# Mutating an antibody Fv against a helix-turn-helix protein

The target is a helix-turn-helix domain-containing protein from Pseudomonadota, or possibly one domain of it: MSNYQDRLQAEIERVGVTHLSRKLGIARNTLYNWSEKANVPLDKLMAMGEHGLDVTYVITGNHTLPAQYSEQDIAIADSIKKLDPIIRNFIMKGLEL

The starting antibody Fv: VH: QVQLQESGPGLVKPSETLSLTCTVSGFDMTVRNLHWVRQAPGKGLEWLGVIRTWGSTNYNTPFTSRLTISVDTSKNQFSLKLSSVTAADTAVYYCARGRFLGLDHWGQGTLVTVSS VL: EIVLTQSPDFQSVTPKEKVTITCRASQSVLDDLHWYQQKPDQSPKLLIKHASRRASGIPSRFSGSGSGTDFTLTINSLEAEDAATYYCQQGYGKLSTFGQGTKLEIK

Predicted structure:
């Protein structure tokens, strides 16, 4: 399980240091320092969220689900997750997953 | 404690597929880019490719038709497959963990010899 | 492809002297250039990240500088254990590349 620093680093890398630096008007080295020390100010973390960083994931470890997944899609996934592991594995094999 | 360890056969016949596995521990592999680098005997380092945190890959240009990098998070492993090998593919193969701050941890390397 | 050219290819140096190794990129890589040390029969070890940031545990005699296309690794007071091959690597492009390497030997 990743920690806050790992998730912050992964998201800054995914979104792009140059992109975030340009959008926030800050030096690339500031982003490197925040990444290594995990000390981003809250207002700056929120600003990165406005430019593509998944703040929910960074803080909680849970990704924001893409809007294209319906509530039914999520409910189906949750129902499969609750199954007895033996039954779940059988279903996953049947779906070739 | 971060560790990466390559494994696979040390000898592969020409025209066959080279297949290696890197087993990782001490970190969550889903939040790091994972790389393969090789070094022919007496030569420099050659970057082969990367698998990124969302599963996308980039392969060095000479290898785009022959190289596949994949991940199996349930086993804490990622793999390299290089098809149609020749003697030119004889090298020490390294797996490495990458952040945008460089390749900070490397496996010990495994020698793969391509020979009849 | 971004080509990295190191200079020199080889250098024999006296202990306690200052050593300078250069890396030139065929196009700008901003500050996304990293330096590695590789001793015989060992895996490479990250020394300098993003041109000038020492990696954890790296002695202060190692320093890096540069941006864009011209980069320098400096060892201010060479020690015997620093005999190794040094590589620069760019992480700017989608496809990373390494320099050809610079071998340092102790006189």
């Amino acid at each position: 399980m990743s920690n806050y620093q790992d998730r912050l680093q992964a998201e800054i890398e995914r979104v792009g240091v140059t992109h975030l630096s340009r959008k926030l008007g800050i030096a690339r080295n500031t982003l490197y320092n925040w990444s290594e020390k995990a000390n981003v100010p809250l207002d700056k973390l929120m600003a990165m969220g406005e430019h593509g960083l998944d703040v929910t994931y960074v803080i909680t470890g849970n990704h924001t689900l893409p809007a294209q997944y319906s509530e039914q899609d999520i409910a189906i996934a949750d129902s499969i997750k609750k199954l007895d592991p033996i039954i779940r594995n059988f279903i996953m094999k049947g779906l070739e997953l | 404690q971060v560790q990466l360890q390559e494994s696979g056969p040390g000898l592969v016949k020409p025209s066959e597929t080279l297949s290696l596995t890197c087993t990782v521990s001490g970190f969550d592999m889903t939040v790091r880019n994972l790389h393969w680098v090789r070094q022919a005997p007496g030569k420099g380092l050659e970057w082969l490719g990367v698998i990124r945190t969302w599963g996308s890959t980039n392969y060095n240009t000479p290898f785009t038709s022959r190289l596949t990098i994949s991940v199996d998070t349930s086993k804490n492993q990622f793999s390299l497959k290089l098809s149609s090998v020749t003697a030119a593919d004889t090298a020490v193969y390294y797996c490495a963990r990458g952040r945008f701050l460089g390749l900070d941890h490397w496996g010990q390397g495994t020698l793969v010899t391509v020979s009849s | 492809e971004i080509v990295l050219t190191q200079s020199p290819d080889f250098q024999s140096v006296t202990p306690k002297e200052k050593v300078t190794i250069t890396c030139r990129a065929s196009q700008s890589v901003l500050d996304d250039l990293h330096w590695y040390q590789q001793k015989p029969d060992q895996s490479p070890k990250l020394l300098i990240k993003h041109a000038s940031r020492r990696a954890s545990g790296i002695p202060s005699r190692f320093s890096g500088s540069g941006s864009g296309t011209d980069f320098t690794l400096t060892i201010n007071s060479l020690e015997a254990e620093d005999a190794a091959t040094y590589y620069c690597q760019q992480g700017y492009g989608k496809l990373s590349t390494f320099g050809q390497g610079t071998k340092l030997e102790i006189k």

The site is mostly helical. VH faces target residues from M1 to V17 and reaches Y32, S35 and E36, while VL gathers around target R28, N29, Y32, N33 and E36. Binder residues are marked VH or VL, and numbering runs sequentially along each chain.

Every structure and outcome here comes from prediction, with nothing measured. Each step mutates the best design so far, called the template, and is compared with it.

## VH CDR-H1 and the VL contacts

Step 1. What does VH V31→S do?

Result: Predicted affinity falls sharply. Valine rests against target S2 and D6, whereas the serine variant cannot be placed reliably on the target. The loss of valine's branched packing surface is a plausible cause.

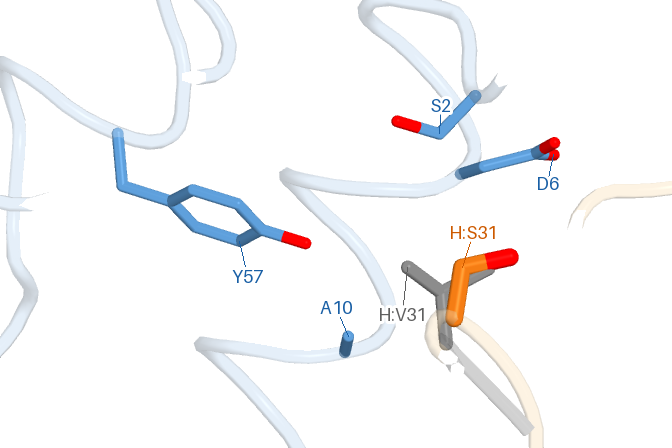
VH V31→S beside target S2, D6, A10 and Y57, with the old side chain gray, the new one orange and target residues blue. Here and below, any dashes link polar atoms that lie close in one sampled model; a bond that most other predictions lack is treated as absent in the text.

Step 2. How does VH D28→A + VL K49→R + VL R53→Y fare?

Result: It is predicted to be severely damaging. In the template, VH D28 hydrogen-bonds to the backbone of target S2, and VL K49 and R53 both form salt bridges with target E36. VL R53 also hydrogen-bonds to target N29 and N33. The variant has no dependable binding geometry, and the blame cannot be divided.

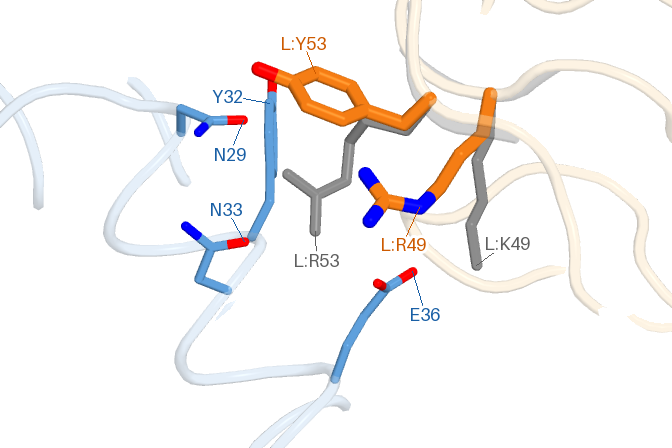
VL R53→Y + VL K49→R, overlaid on the template's pose near target N29, Y32, N33 and E36.

Step 3. What follows from VH R32→K + VL L30→D + VL D31→R?

Result: Predicted affinity holds about level. VH K32 keeps the salt bridge to target D6 but lacks arginine's hydrogen bond to Q9. VL position 31 gives up its bonds to target R28 and Y32, while the new VL D30 pairs with R28 and VH R52 gains a bridge to target E13. The neighboring aspartate may stand in for the lost one.

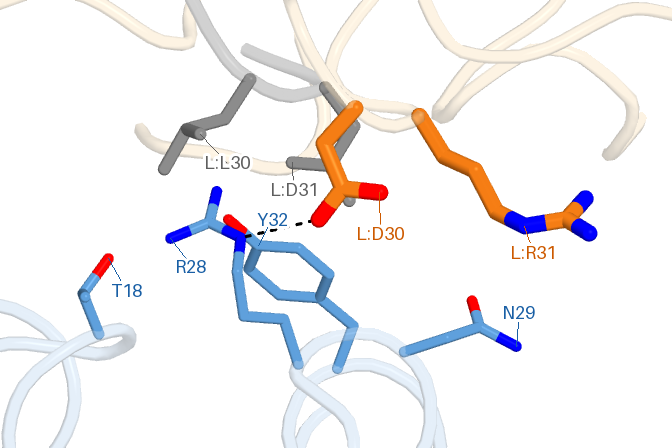
VL D31→R + VL L30→D with target T18, R28, N29 and Y32.

Step 4. What about VH V31→T + VH W54→M + VH L101→I?

Result: The set is predicted to be tolerated, with little net change. VH T31 still lies against target D6, and its valine-like branching may explain the contrast with serine. VH M54 only grazes target R14, and VH I101 lacks leucine's packing against target Y32 and E36, while VL L30 settles onto target R28. The template stays the same.

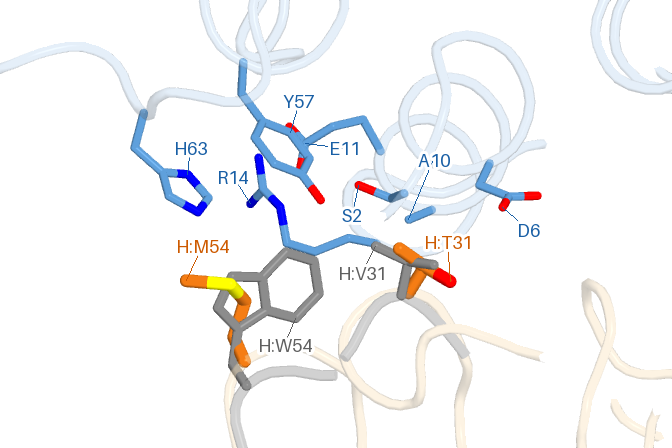
VH V31→T + VH W54→M among target residues including S2, D6, R14 and H63.

## CDR-H3 and its neighbors at target Q9 and E13

Step 5. What happens with VH N33→K + VH F100→V + VL R53→L?

Result: It is computed to be highly unfavorable. The template's VH F100 spans target Q9, I12, E13, V17, Y32 and S35, a patch that valine is probably too short to cover. The mutations also replace VH N33, which hydrogen-bonds to target E13, and the well-connected VL R53. No trustworthy complex emerges to show which loss matters most.

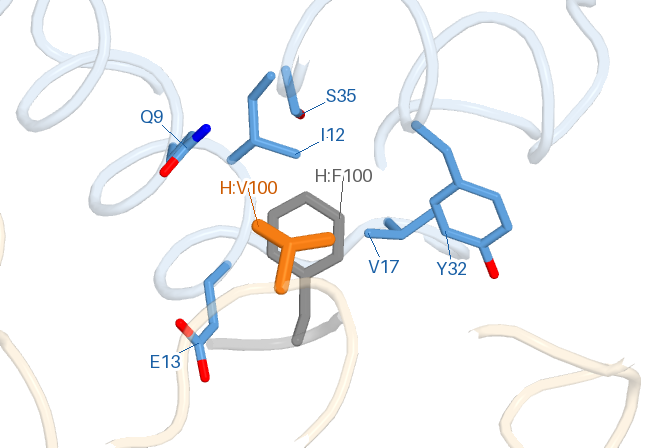
VH F100→V, overlaid on the template's pose with target Q9, I12, E13, V17, Y32 and S35.

Step 6. How does VH F100→H + VH L101→E compare?

Result: Predicted affinity falls steeply, and the variant's placement is uncertain. Two hydrophobic side chains that lie against target Y32 become polar. Histidine may suit target I12 and V17 poorly, and glutamate may be repelled by target E36, but neither mutation is tested alone.

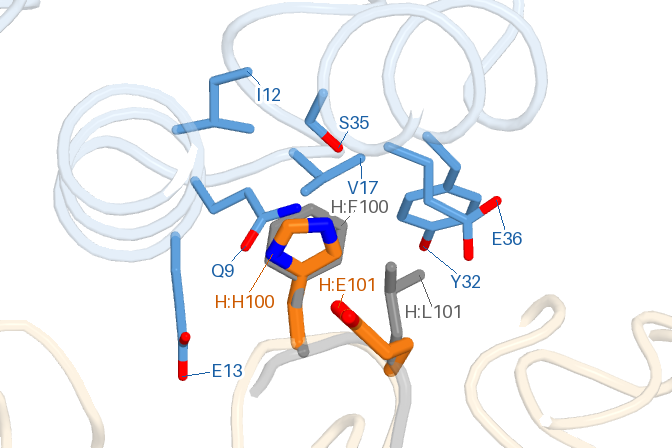
VH F100→H + VH L101→E near target I12, E13, V17, Y32 and E36.

Step 7. What does VH D28→M + VH R99→H + VH F100→L do?

Result: It is computed to be about neutral and is not carried forward. The Fv shifts on the target. VH M28 and H99 make packing contacts but lack their predecessors' hydrogen bonds to target S2 and Q9. VH L100 still covers target I12, E13 and V17, suggesting that a sizable hydrophobic side chain can serve here without a ring.

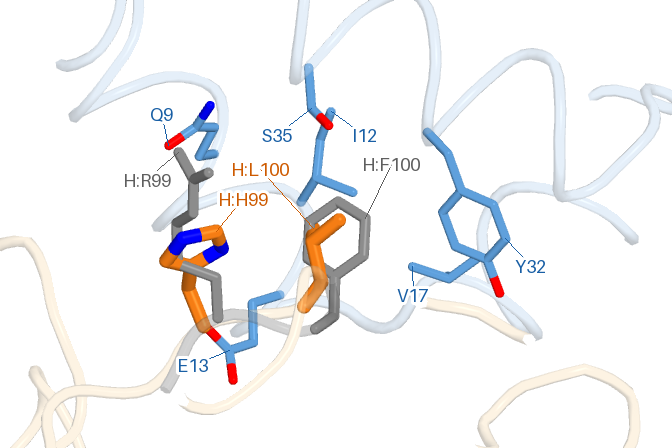
VH F100→L + VH R99→H facing target Q9, I12, E13 and V17.

Step 8. What comes of VH N33→S + VH T53→S + VH R99→Q?

Result: Predicted affinity rises sharply, and this variant becomes the template. VH S33 lacks asparagine's hydrogen bond to target E13, VH S53 newly brushes target A10, and VH Q99 rests against target Q9 where arginine made a hydrogen bond. VL L30 gains packing with target R28, while VH R32 loses its bridge to target D6. These contacts do not readily explain the gain. Smaller side chains may let the loops fit the helix more comfortably, but no single mutation can be credited.

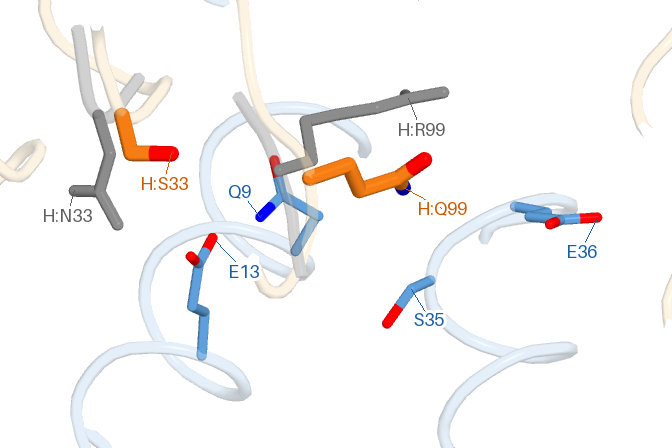
VH R99→Q + VH N33→S with target Q9, E13, S35 and E36.

Step 9. What is the effect of VH L101→N?

Result: The mutation is predicted to be advantageous and joins the template. After step 8, leucine only skims target E13, and asparagine does the same. Elsewhere, VL D31 loses its packing with target Y32. No new contact accounts for the improvement, though a polar residue may suit a position with so little target surface to cover.

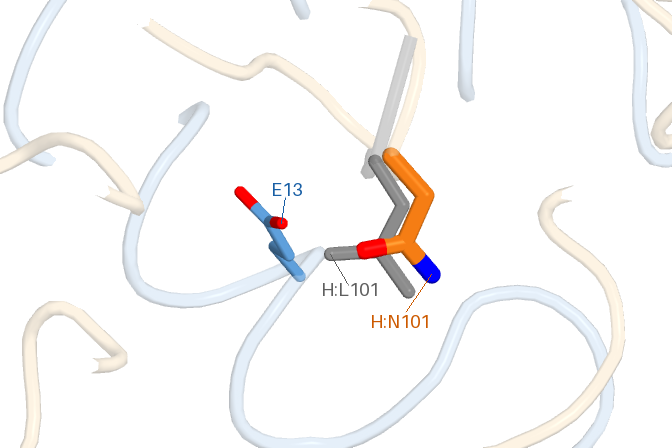
VH L101→N next to target E13.

## The CDR1 and CDR2 loops of both chains

Step 10. How does VL D31→M fare?

Result: It is computed to be strongly unfavorable, and no reliable bound arrangement is found. Aspartate forms a salt bridge with target R28 and a hydrogen bond with target Y32. Its removal is tolerated in step 3, where an acid arrives at VL position 30, so this stretch probably needs a negative charge at one of the two positions.

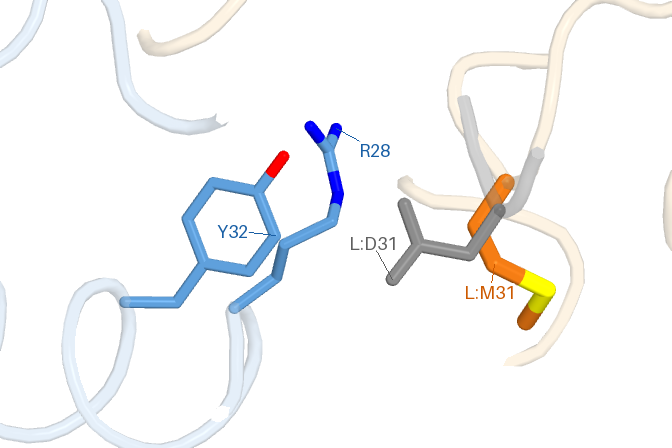
VL D31→M beside target R28 and Y32.

Step 11. What about VH V31→Y + VH R52→L + VH F100→N?

Result: Predicted affinity falls a long way, leaving the binding geometry unresolved. Tyrosine may be too bulky where VH V31 meets target S2, D6 and A10, and asparagine may be too small and polar for the patch under VH F100. VH R52 has only a glancing contact with target E13, but its share cannot be separated out.

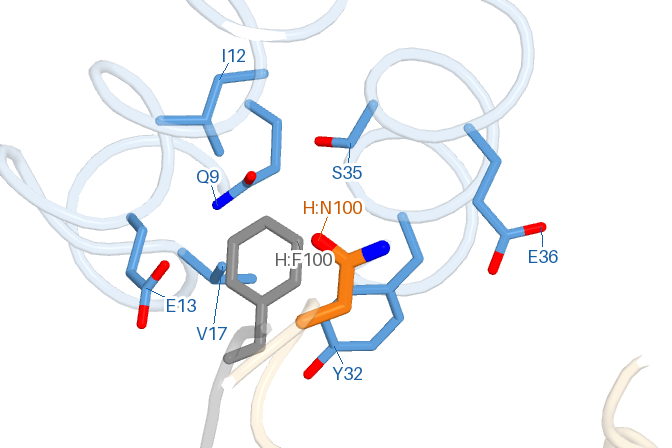
VH F100→N, overlaid on the template's pose near target I12, E13, V17, Y32 and S35.

Step 12. What does VH W54→P do?

Result: It is predicted to be damaging. Tryptophan lies across target E13 and R14, whereas proline makes no lasting contact. The salt bridge from VH R32 to target D6 returns without making up the difference. Since methionine is tolerated in step 4 with little contact, proline's constraint on the backbone may matter alongside the lost packing.

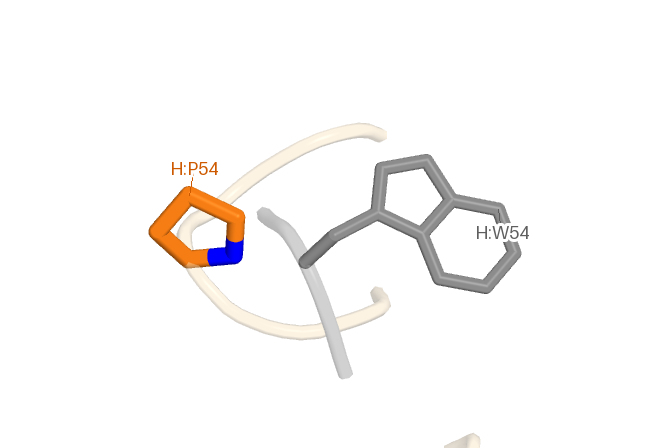
VH W54→P, with the old binder overlaid on the new pose and no target residue close enough to draw.

Step 13. What follows from VH D28→N + VL D31→N + VL H50→L?

Result: Predicted affinity falls. VH N28 still touches target S2 but loses the backbone hydrogen bond. VL N31 offers target R28 a hydrogen bond in place of a salt bridge, and VL positions 31 and 50 both lose their hydrogen bonds to target Y32. The backbone bond from VH F100 to target E13 also disappears. Several polar losses probably add up.

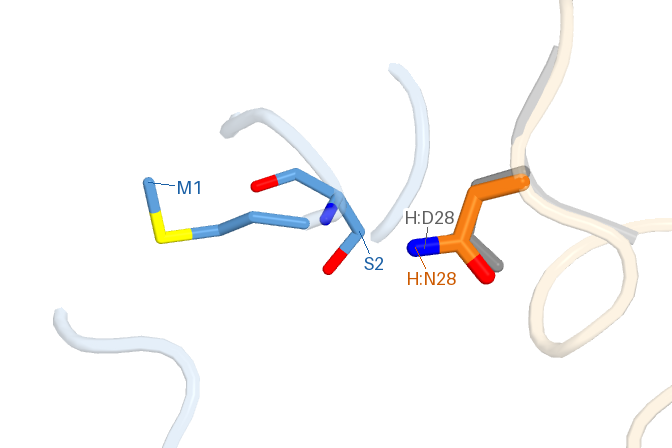
VH D28→N alongside target M1 and S2.

## Around CDR-H3 and CDR-L2

Step 14. How does VH G102→A + VL R54→L compare?

Result: The pair is computed to be favorable and is carried into the template. Neither position holds a steady contact with the target before or after, so the contacts offer no explanation. An indirect effect on loop shape from either mutation is possible.

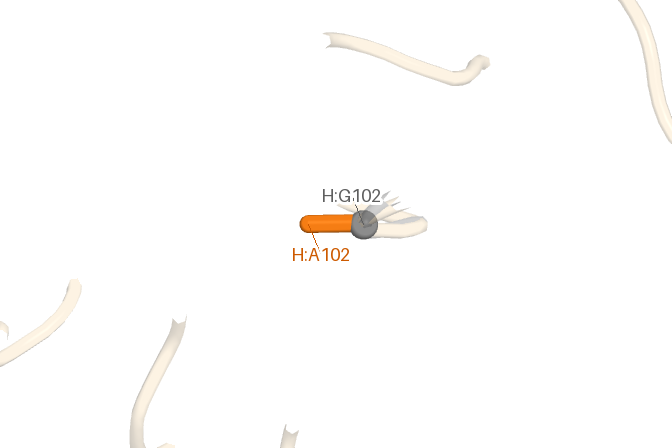
VH G102→A, with the old binder overlaid on the new pose and no target residue within drawing range.

Step 15. What happens with VH V31→D + VL R53→V?

Result: It is predicted to be very damaging. VH D31 gains hydrogen bonds to target S2 and Y57 but brings a negative charge close to target D6. VL V53 loses arginine's hydrogen bonds to target N29 and N33, its packing with Y32 and its bridge to E36. Repulsion, the lost network or both could be responsible.

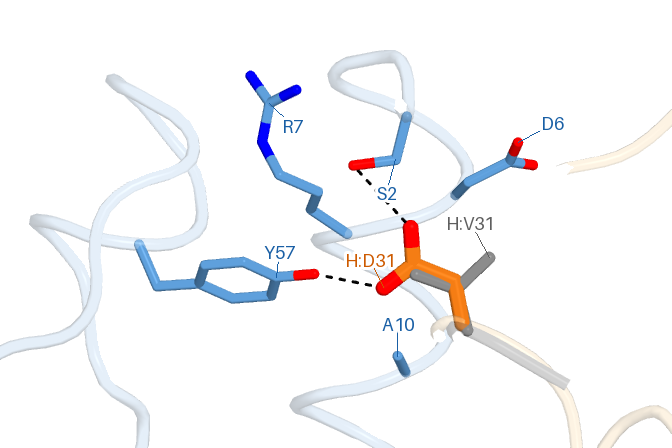
VH V31→D among target S2, D6, R7, A10 and Y57.

Step 16. What is the effect of VH F100→T?

Result: Predicted affinity falls. Phenylalanine covers target I12, E13, V17, Y32 and S35, while threonine just reaches E13 and S35. Hydrogen bonds from VH Q99 to target Q9 and from VL D32 to target Y32 also go. As a lone mutation, this is the clearest sign that hydrophobic bulk is likely useful here.

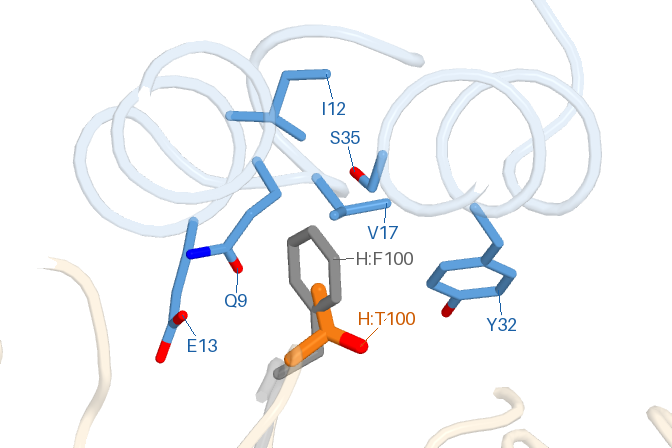
VH F100→T facing target Q9, I12, E13, V17, Y32 and S35.

## The VH surface at target E13 and R14

Step 17. What does VH S33→R do?

Result: It is computed to be unfavorable. Arginine forms a salt bridge with target E13, which serine scarcely reaches. However, VH W54 loses its packing with that glutamate, and VH Q99 loses its hydrogen bond to target Q9. The long side chain seems to cost its neighbors more than the new bridge returns.

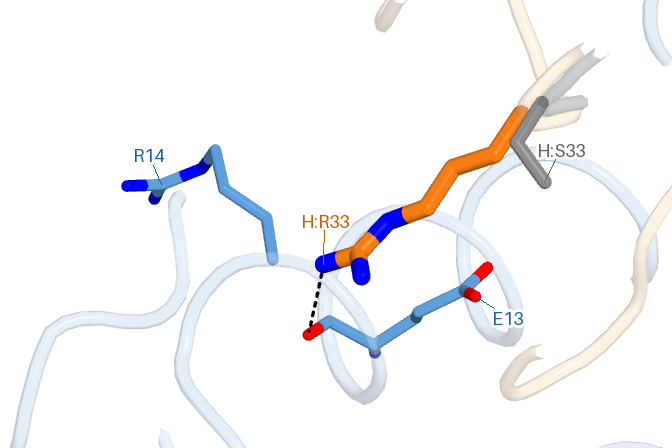
VH S33→R beside target E13 and R14.

Step 18. How does VH R32→L + VH W54→K + VL D32→E fare?

Result: The combination is predicted to be damaging. VL E32 preserves aspartate's bonds to target R28 and Y32, although VL L30 comes away from R28. VH L32 gives up only a faint contact with target Q9. VH K54 stays against target R14 but no longer covers E13. Lysine beside an arginine may be a poor match, though its effect is not isolated.

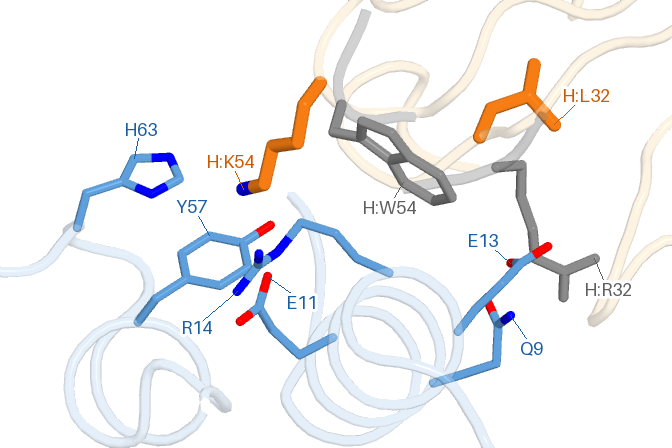
VH W54→K + VH R32→L near target Q9, E11, E13 and R14.

## The whole interface

The best design is the template from step 14, with predicted affinity far above that of the start. It carries VH N33→S + VH T53→S + VH R99→Q + VH L101→N + VH G102→A + VL R54→L.

Its sequence: VH: QVQLQESGPGLVKPSETLSLTCTVSGFDMTVRSLHWVRQAPGKGLEWLGVIRSWGSTNYNTPFTSRLTISVDTSKNQFSLKLSSVTAADTAVYYCARGQFNALDHWGQGTLVTVSS VL: EIVLTQSPDFQSVTPKEKVTITCRASQSVLDDLHWYQQKPDQSPKLLIKHASRLASGIPSRFSGSGSGTDFTLTINSLEAEDAATYYCQQGYGKLSTFGQGTKLEIK

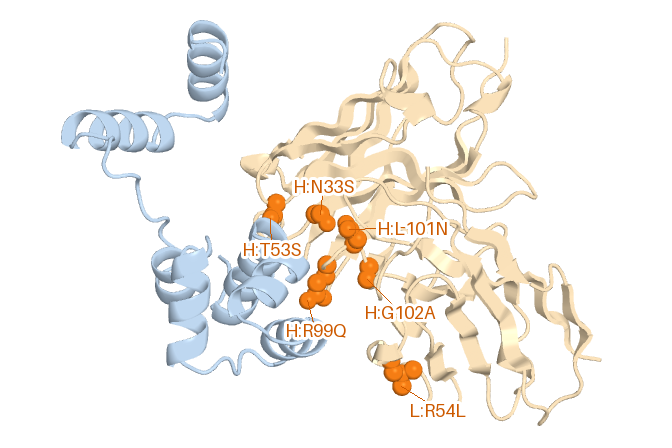
The whole final complex, with the target pale blue, the binder pale orange and side chains that differ from the start as orange spheres.

What does this target want from a binder?

On VH, the predictions favor a large hydrophobic residue at position 100 over target I12, E13 and V17, and a compact, branched valine or threonine at position 31 against target D6. Tryptophan suits VH position 54, across target E13 and R14. Serines at VH 33 and 53 with glutamine at 99 are favored as a group, as is the pair VH A102 and VL L54. VH N101 is favored on its own.

On VL, the predictions favor acidic side chains facing target R28, supplied by D32 and an aspartate at 31 or possibly 30. The best design also keeps VL H50 on target Y32 and the basic VL K49 and R53 at target E36. Every variant lacking VL R53 is predicted to bind far more weakly, although each carries other mutations too.

The predictions argue against serine at VH 31, arginine at VH 33, proline at VH 54, small polar residues at VH 100, and removing the charge of VL D31 without a nearby replacement. An acid at VH 31, next to target D6, is also suspect.